# Fitting a nanobody to a charged surface of arsenate reductase

A surface that mixes charged and nonpolar groups sets a binder two tasks: it must cover exposed hydrocarbon, and it must supply partners for the polar groups it takes away from water. The site considered here, formed by helices and loops of a Bacteroidota arsenate reductase (glutaredoxin), poses both.

Target sequence: MTGIIIYHNGECSKCRGALEILQEKGIPHDVRWYLSDPLSEHELRALLDKLKMKPSDIIRKGEPVYKDQYEGKELSEEEWLQALLDNPILMERPIVEKGEVAIVARPPEKVLEMI

Starting nanobody (VHH): QVQLVQSGGGLVQAGGSLRLSCAASVRGGSIDYLGWYRQAPGKQRELVADINKHGIIDYADSGKGRFTISRDNAKNTVYLQMNRLKPEDTAVYYCHALQLRYDVSAAWGQGTQVTVSS

A model of the two together, with the target as the first chain:
Amino acid sequence: MTGIIIYHNGECSKCRGALEILQEKGIPHDVRWYLSDPLSEHELRALLDKLKMKPSDIIRKGEPVYKDQYEGKELSEEEWLQALLDNPILMERPIVEKGEVAIVARPPEKVLEMI
Amino acid sequence: QVQLVQSGGGLVQAGGSLRLSCAASVRGGSIDYLGWYRQAPGKQRELVADINKHGIIDYADSGKGRFTISRDNAKNTVYLQMNRLKPEDTAVYYCHALQLRYDVSAAWGQGTQVTVSS
Repeated sequence: MTGIIIYHNGECSKCRGALEILQEKGIPHDVRWYLSDPLSEHELRALLDKLKMKPSDIIRKGEPVYKDQYEGKELSEEEWLQALLDNPILMERPIVEKGEVAIVARPPEKVLEMI
Repeated sequence: QVQLVQSGGGLVQAGGSLRLSCAASVRGGSIDYLGWYRQAPGKQRELVADINKHGIIDYADSGKGRFTISRDNAKNTVYLQMNRLKPEDTAVYYCHALQLRYDVSAAWGQGTQVTVSS
């Protein structure tokens, strides 16, 4: 079992490069469409641990909800975690997870580091 | 294998504009993704924008509303128009290409310095 999970928002076809690499290489994987199947707090904390990142590190600041509700505010990391739980669209993507390791696959070919 | 040659860049005053260009050459097939990344001193390389062969664009936050990416498929050339430049846009800008085939291939341009003075 490869155990590769790719976290993708499903709404953005333009961010499919990492998924396309896995498909072209024939690498078994599961896709987590996290907008329709949001991460629980437990899952999100586990993913951040694998990424070695803080909640604030994976906030997409170009989203309307960021600009409307969070821009300019001084939030704690626990408050950023809650923002991600409340607004899954804020989460950086794509994220690729295998075992105890995860990465943000930008540029897409970084996914090859997981194989 | 994809080869990338960048042009453009340089020194500009805040509020100014620059246009970056990147010509790609490939031995066969199409280039699926062309884009721009940048790296400021002491920071990791970050996405600025990319565009796939069908014209679908992804902009990163930093230049959204100020930067425009475009692609000329006939010339295999990608452009980044950067307007209303700020000192925080100072970085080395890298062209990036991804070709999807049975043998995935990625390449980086040589980098071009963009310096925005206050």

All structures and binding outcomes below are computational estimates, and none has been measured. Residues are numbered sequentially along each chain, not by an antibody scheme. Each candidate changes the binder and is compared with the reference, the best design so far, which is initially the starting nanobody.

## CDR1 and the target helix around Glu20

Candidate 1 has lysine in place of Tyr33 and tryptophan in place of Ile57, and the modelled interface deteriorates sharply. In the reference, Tyr33 lies against target Gly17 and hydrogen-bonds to target Glu20, while Ile57 makes no lasting contact. The candidate cannot be placed reliably, so loss of the tyrosine's fit is only a possible cause.

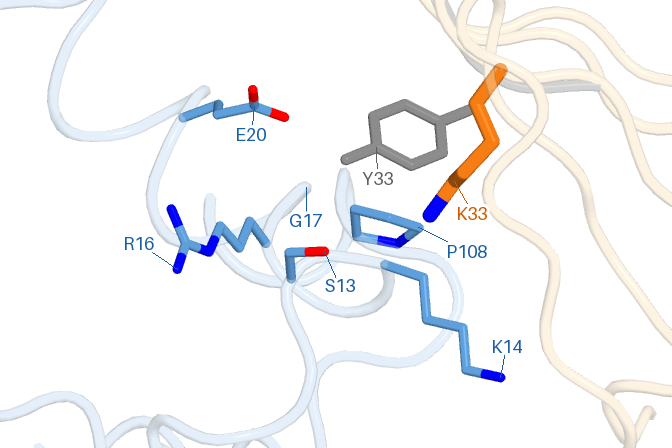
Lysine (orange) in place of Tyr33 (gray), laid onto the reference pose, with target residues including Gly17 and Glu20 in blue. In every panel, a dashed line is a polar contact in that particular model; the text follows the consensus of the predictions, so the two can differ.

## The CDR2 and CDR3 sides of the site

With aspartate in place of Asn52 and isoleucine in place of Leu100, the modelled interface of candidate 2 improves. Ile100 keeps leucine's contacts with target Glu20 and Ile21 and also reaches Glu24. Asp52 grazes target Arg16, whereas asparagine had no steady partner, and binder Asp58 gains hydrogen bonds to target Ser13. Shape and complementary charge may both contribute. This candidate becomes the reference.

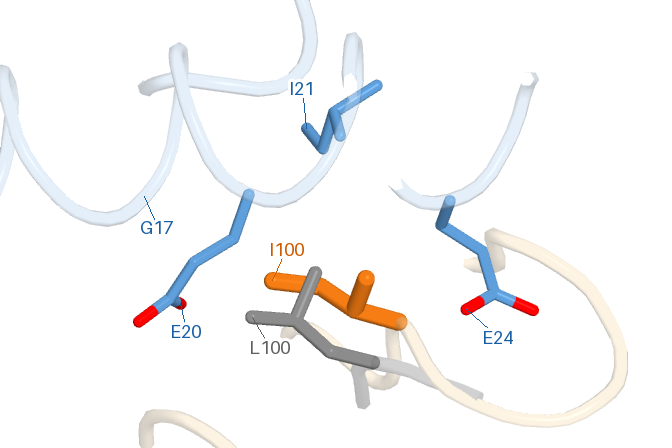
Isoleucine in place of Leu100, beside target Glu20, Ile21 and Glu24.

Candidate 3 puts tyrosine in place of both Asp50 and Val104, and the modelled interface deteriorates greatly. Tyr50 rests on target Pro108, giving up aspartate's hydrogen bond to target Ser13 and salt bridge to Lys14. Tyr104 keeps valine's contacts with target Ile21 and Lys25 and adds Leu112, but binder Tyr102 loses its backbone hydrogen bond to target Glu24. The extra packing apparently cannot repay these polar losses.

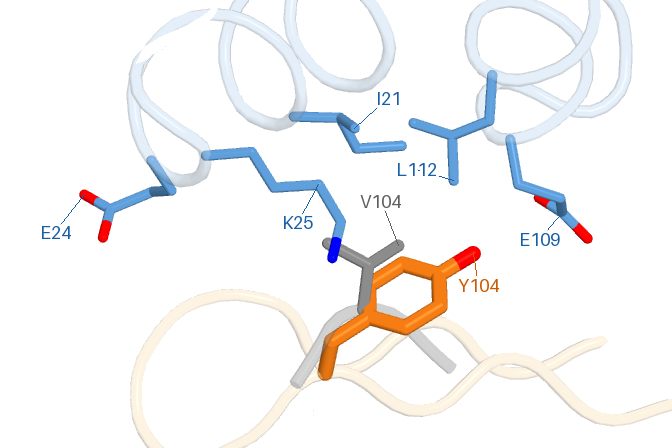
Tyrosine in place of Val104, with target Ile21, Lys25 and Leu112.

Tryptophan in place of Tyr33 and tyrosine in place of Arg101 make the modelled interface deteriorate in candidate 4. Trp33 still touches target Ser13 but leaves Gly17 and Glu20. Arg101 only brushed target Glu24, and Tyr101 now hydrogen-bonds to Glu20, yet this seems a poor exchange when hydrogen bonds to target Ser13 and Glu24 disappear elsewhere.

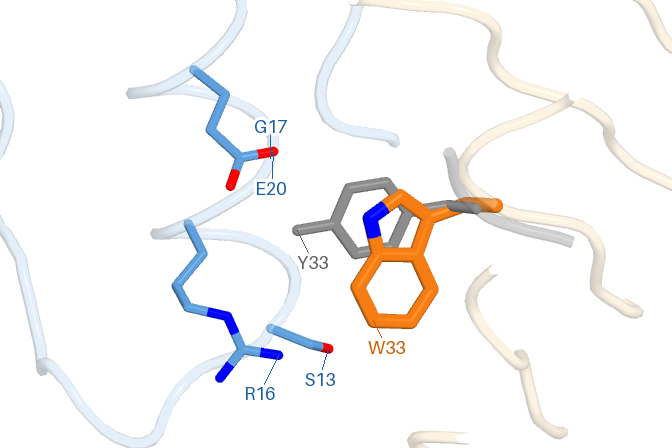
Tryptophan in place of Tyr33, with target Ser13, Gly17 and Glu20.

Candidate 5 carries asparagine in place of His96 and tyrosine in place of Ile100; its modelled interface deteriorates. Asn96 preserves histidine's contact with target Pro107 and hydrogen bond to Glu109. Tyr100, however, loses target Ile21 and Glu24, and binder Tyr33 shifts off target Gly17 and Glu20. The larger ring at position 100 may be disturbing the fit along the helix.

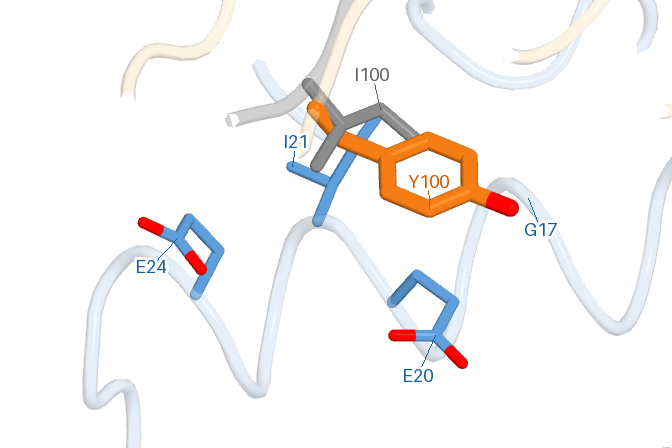
Tyrosine in place of Ile100, near target Glu20, Ile21 and Glu24.

In candidate 6, tryptophan in place of Tyr33 accompanies leucine in place of Asp52, and the modelled interface deteriorates severely. Trp33 spreads over target Ser13, Lys14, Gly17 and Pro108 but lacks the hydrogen bond to Glu20. Leu52 removes a negative charge near target Arg16, and binder Asp50 and Asp58 lose hydrogen bonding to target Ser13. Nonpolar bulk appears ill suited to this polar patch.

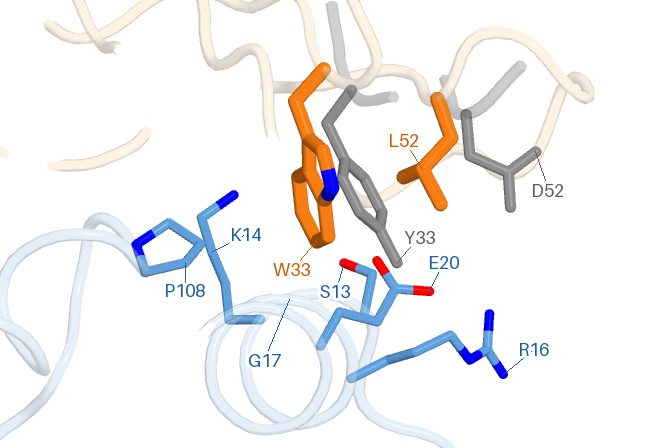
Tryptophan in place of Tyr33 and leucine in place of Asp52, with target Ser13, Arg16 and Glu20.

## CDR3 around target Ile21

Candidate 7 has lysine in place of Ile100 and threonine in place of Val104, and the modelled interface deteriorates steeply. Both original side chains lie against target Ile21. No dependable pose emerges for the candidate, but a charge and a hydroxyl would be costly to bury against that hydrocarbon.

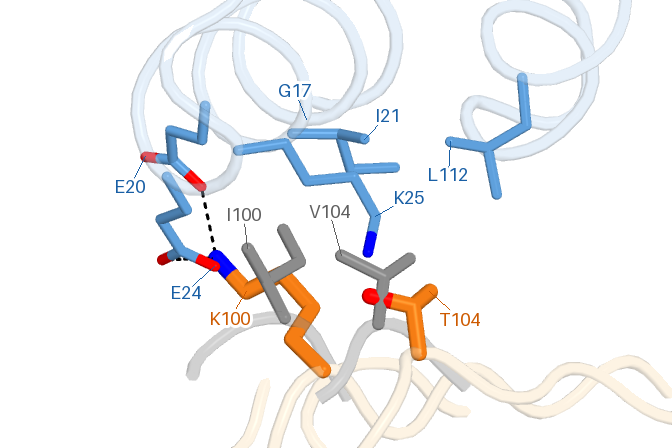
Lysine in place of Ile100 and threonine in place of Val104, with target Ile21, Glu24 and Lys25.

With aspartate in place of Leu98 and isoleucine in place of Val104, the modelled interface of candidate 8 deteriorates greatly. In the reference, Leu98 covers target Ile21 and Pro108, neither of whose side chains could compensate a buried carboxylate. This explanation rests on chemistry alone, since the new arrangement is too uncertain to interpret.

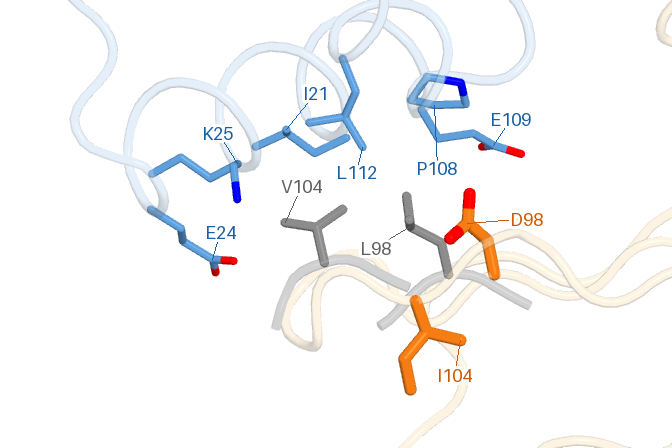
Aspartate in place of Leu98 and isoleucine in place of Val104, with target Ile21, Lys25 and Pro108.

Candidate 9 puts isoleucine in place of both Gly28 and Val104, and the modelled interface improves. Position 28 has no steady target contact before or after. Ile104, one carbon larger than valine, retains target Ile21 and Lys25 and adds Glu24. Fuller packing is a plausible cause, although Ile28 could act through loop shape. The result also points to Asp98 as the likelier liability in candidate 8. Both isoleucines pass into the new reference.

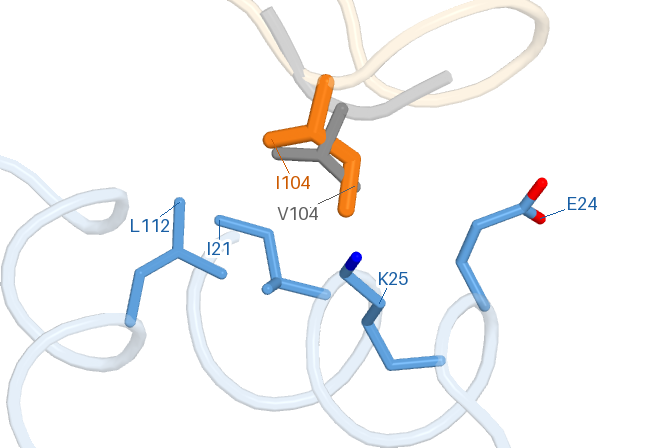
Isoleucine in place of Val104, beside target Ile21, Glu24 and Lys25.

## The polar patch at target Ser13 and the surrounding loops

Serine in place of Asp58 and tyrosine in place of Ala106 cause the modelled interface to deteriorate in candidate 10. Asp58 hydrogen-bonds to both the side chain and backbone of target Ser13. The shorter serine keeps only the side-chain bond, and binder Asp50 loses its own bond to that residue. Tyr106 touches target Glu109 just as alanine does, apparently offering little in return.

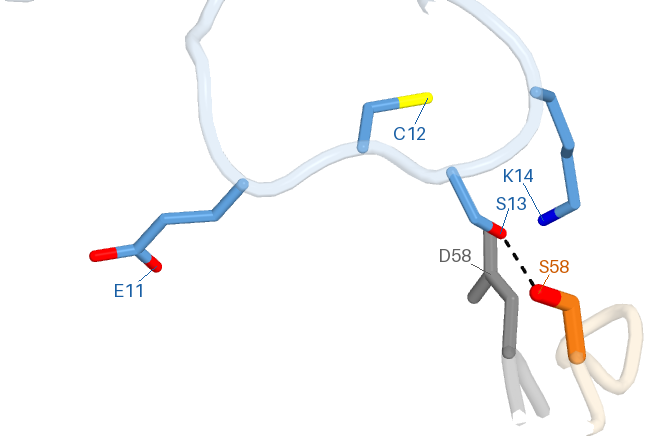
Serine in place of Asp58, with target Cys12, Ser13 and Lys14.

Candidate 11 carries arginine in place of Gln99 and glycine in place of Asp103; its modelled interface improves. Neither position holds a steady contact with the target in either design, so direct contacts do not explain the result. Elsewhere, binder Lys53 gains a salt bridge to target Glu20. Altered loop flexibility or a more positive charge near the target's glutamates might be responsible. This candidate is now the reference.

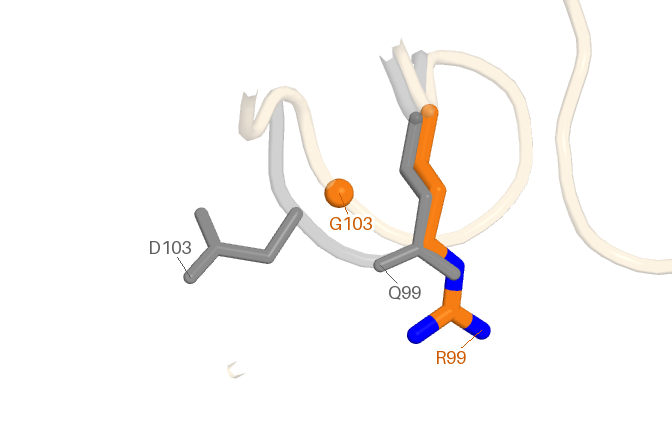
Arginine in place of Gln99 and glycine in place of Asp103, with no target residue near enough to draw.

In candidate 12, with glutamate in place of Tyr33 and asparagine in place of Arg101, the modelled interface deteriorates sharply. Glu33 pairs with target Lys14 but abandons the tyrosine's seat on target Ser13, Arg16, Gly17 and Glu20. Asn101 loses a marginal contact with target Glu24, and the salt bridge from binder Lys53 disappears. The new ion pair seems unable to replace a well-seated ring.

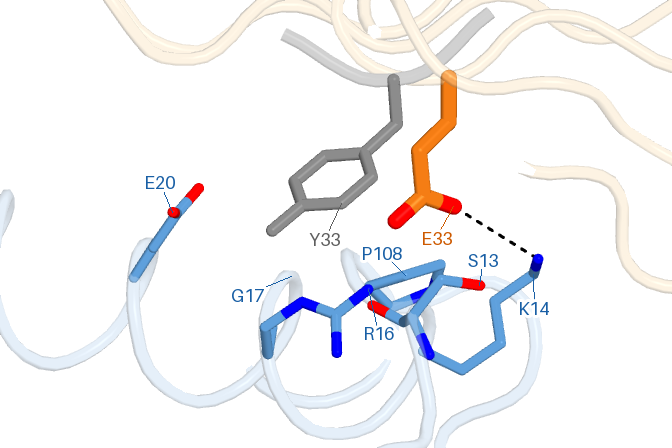
Glutamate in place of Tyr33, among target Lys14, Gly17, Glu20 and Pro108.

Candidate 13 has glutamate in place of Asp50 and asparagine in place of Asp58, and the modelled interface deteriorates greatly. Both still hydrogen-bond to target Ser13, but Glu50 loses the salt bridge to target Lys14, and Asn58 no longer holds the Ser13 backbone. One change preserves charge and the other size, which suggests that this patch may depend on both properties.

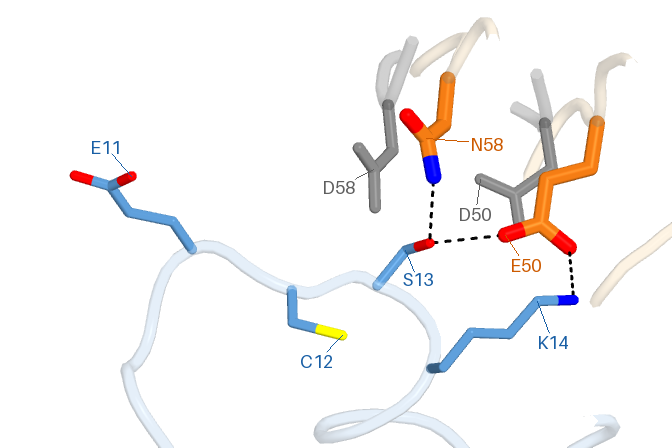
Glutamate in place of Asp50 and asparagine in place of Asp58, near target Ser13 and Lys14.

## Across the helical face to target Glu109

When candidate 14 takes isoleucine in place of Leu98 and aspartate in place of Ile104, the modelled interface deteriorates severely. Ile98 meets target Glu109 instead of Ile21 and Pro108, while Asp104 makes no steady contact. Binder Tyr33 also loses target Glu20. Uncovering the nonpolar patch probably matters, though either change could be to blame.

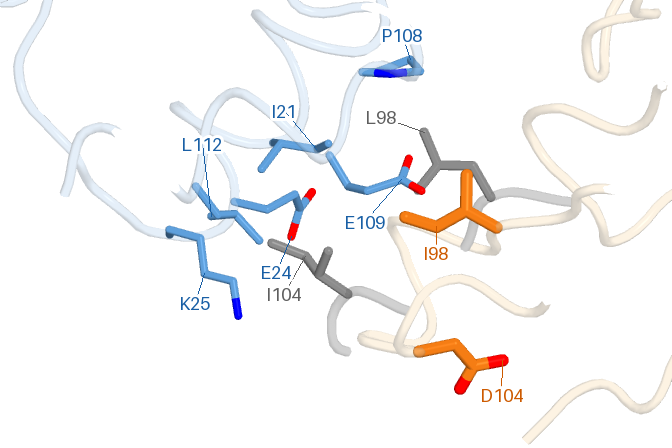
Isoleucine in place of Leu98 and aspartate in place of Ile104, with target Ile21, Pro108 and Glu109.

Candidate 15 combines lysine in place of Tyr33 with serine in place of Asp58, and the modelled interface deteriorates steeply. The changes remove the ring over target Gly17 and a carboxylate that holds target Ser13. With no trustworthy pose, their separate effects remain unknown.

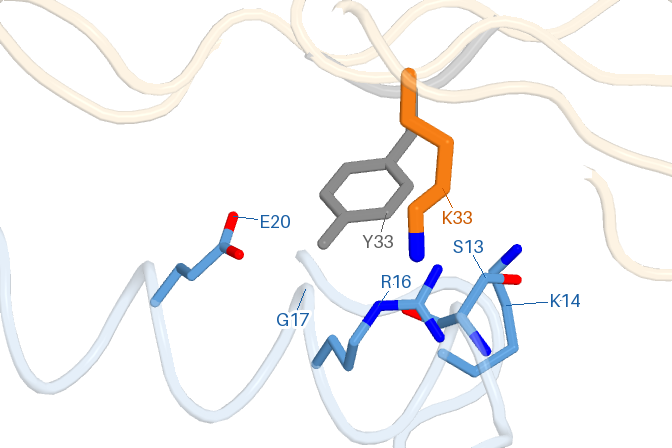
Lysine in place of Tyr33, laid onto the reference pose, with target Ser13, Gly17 and Glu20.

Leucine in place of both Ile100 and Ile104 makes the modelled interface deteriorate greatly in candidate 16. Both leucines touch target Ile21, but neither reaches Glu24, and Leu104 leaves target Lys25 for Leu112. Binder Tyr33 also loses packing against target Arg16 and Glu20. Because leucine and isoleucine are isomers, the result implies that the position of the branch matters as well as nonpolar character.

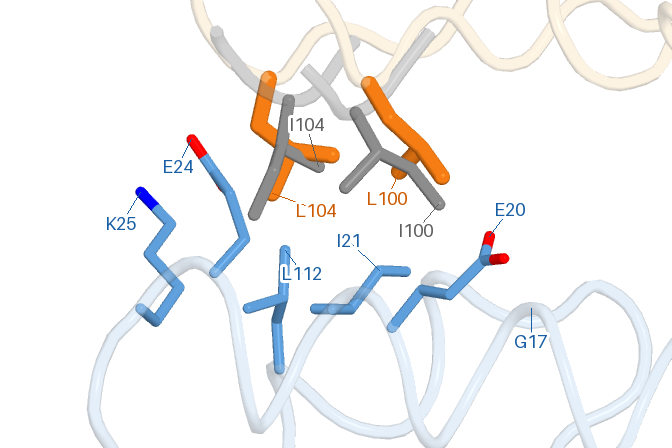
Leucine in place of Ile100 and Ile104, with target Ile21, Glu24, Lys25 and Leu112.

Candidate 17 carries asparagine in place of Asp52 and serine in place of Ala106; its modelled interface deteriorates sharply. In the current reference, Asp52 forms a salt bridge with target Arg16, which neutral asparagine cannot make. Ser106 gains a hydrogen bond to target Glu109, but the lost ion pair and diminished bonding around target Ser13 appear to outweigh it.

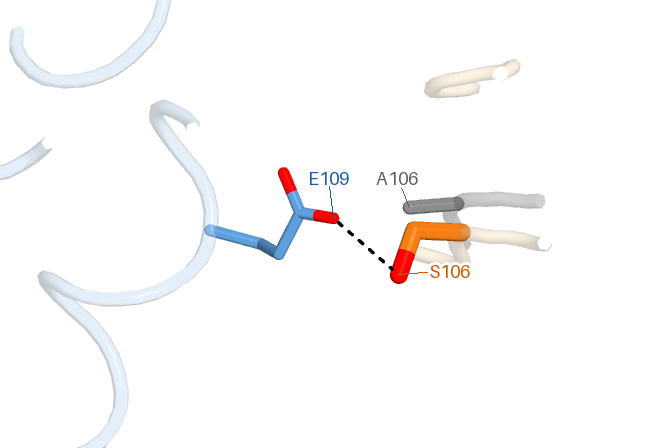
Serine in place of Ala106, beside target Glu109.

With glutamine in place of Tyr33 and leucine in place of Asp58, the modelled interface of candidate 18 deteriorates severely. Its placement on the target is unresolved. In chemical terms, glutamine lacks the flat face that covers target Gly17, and a leucine side chain cannot hydrogen-bond to target Ser13.

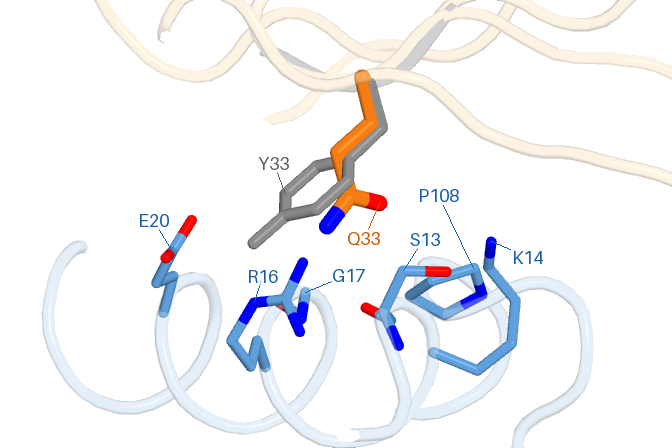
Glutamine in place of Tyr33, laid onto the reference pose, with target Ser13, Gly17 and Glu20.

Candidate 19 has glutamate in place of Asp58 and leucine in place of Ala106, and the modelled interface deteriorates. The longer acid leaves target Ser13 for salt bridges with target Lys14 and Arg106, while Leu106 stays against target Glu109. Binder Tyr33 shifts its hydrogen bonding from target Glu20 to Ser13, suggesting that the new bridges come at the expense of the neighbouring fit.

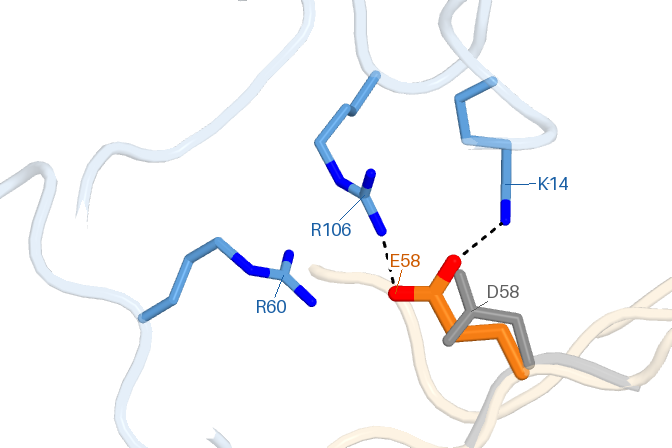
Glutamate in place of Asp58, with the reference binder laid onto the new pose near target Lys14, Arg60 and Arg106.

## The whole interface

Candidate 11 is the best design overall. It has isoleucine in place of Gly28, Leu100 and Val104, aspartate in place of Asn52, arginine in place of Gln99 and glycine in place of Asp103. Its modelled interface improves greatly on the starting one and is predicted with confidence.

Final nanobody: QVQLVQSGGGLVQAGGSLRLSCAASVRIGSIDYLGWYRQAPGKQRELVADIDKHGIIDYADSGKGRFTISRDNAKNTVYLQMNRLKPEDTAVYYCHALRIRYGISAAWGQGTQVTVSS

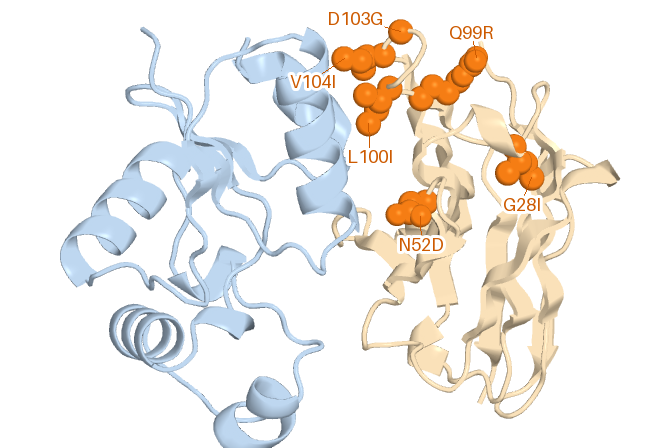
The final complex, with the target pale blue, the binder pale orange and side chains that differ from the start as orange spheres.

The predictions favor a binder that joins a precise polar network to a closely fitted aliphatic cluster, although paired changes leave individual contributions uncertain. On the polar side, they favor short acids at binder positions 50, 52 and 58, facing target Ser13, Lys14 and Arg16. Binder Tyr33 lays its ring over target Gly17 and offers its hydroxyl to target Glu20, which also pairs with binder Lys53.

On the nonpolar side, they favor binder Leu98, Ile100 and Ile104 around target Ile21. Binder Tyr37, His96 and Trp108 cover target Pro107, and a small alanine at binder position 106 suffices beside target Glu109. The predictions argue against putting charge in the aliphatic cluster, altering its branching, replacing Tyr33, or enlarging or neutralizing the CDR2 aspartates, even when a change brings a new contact of its own.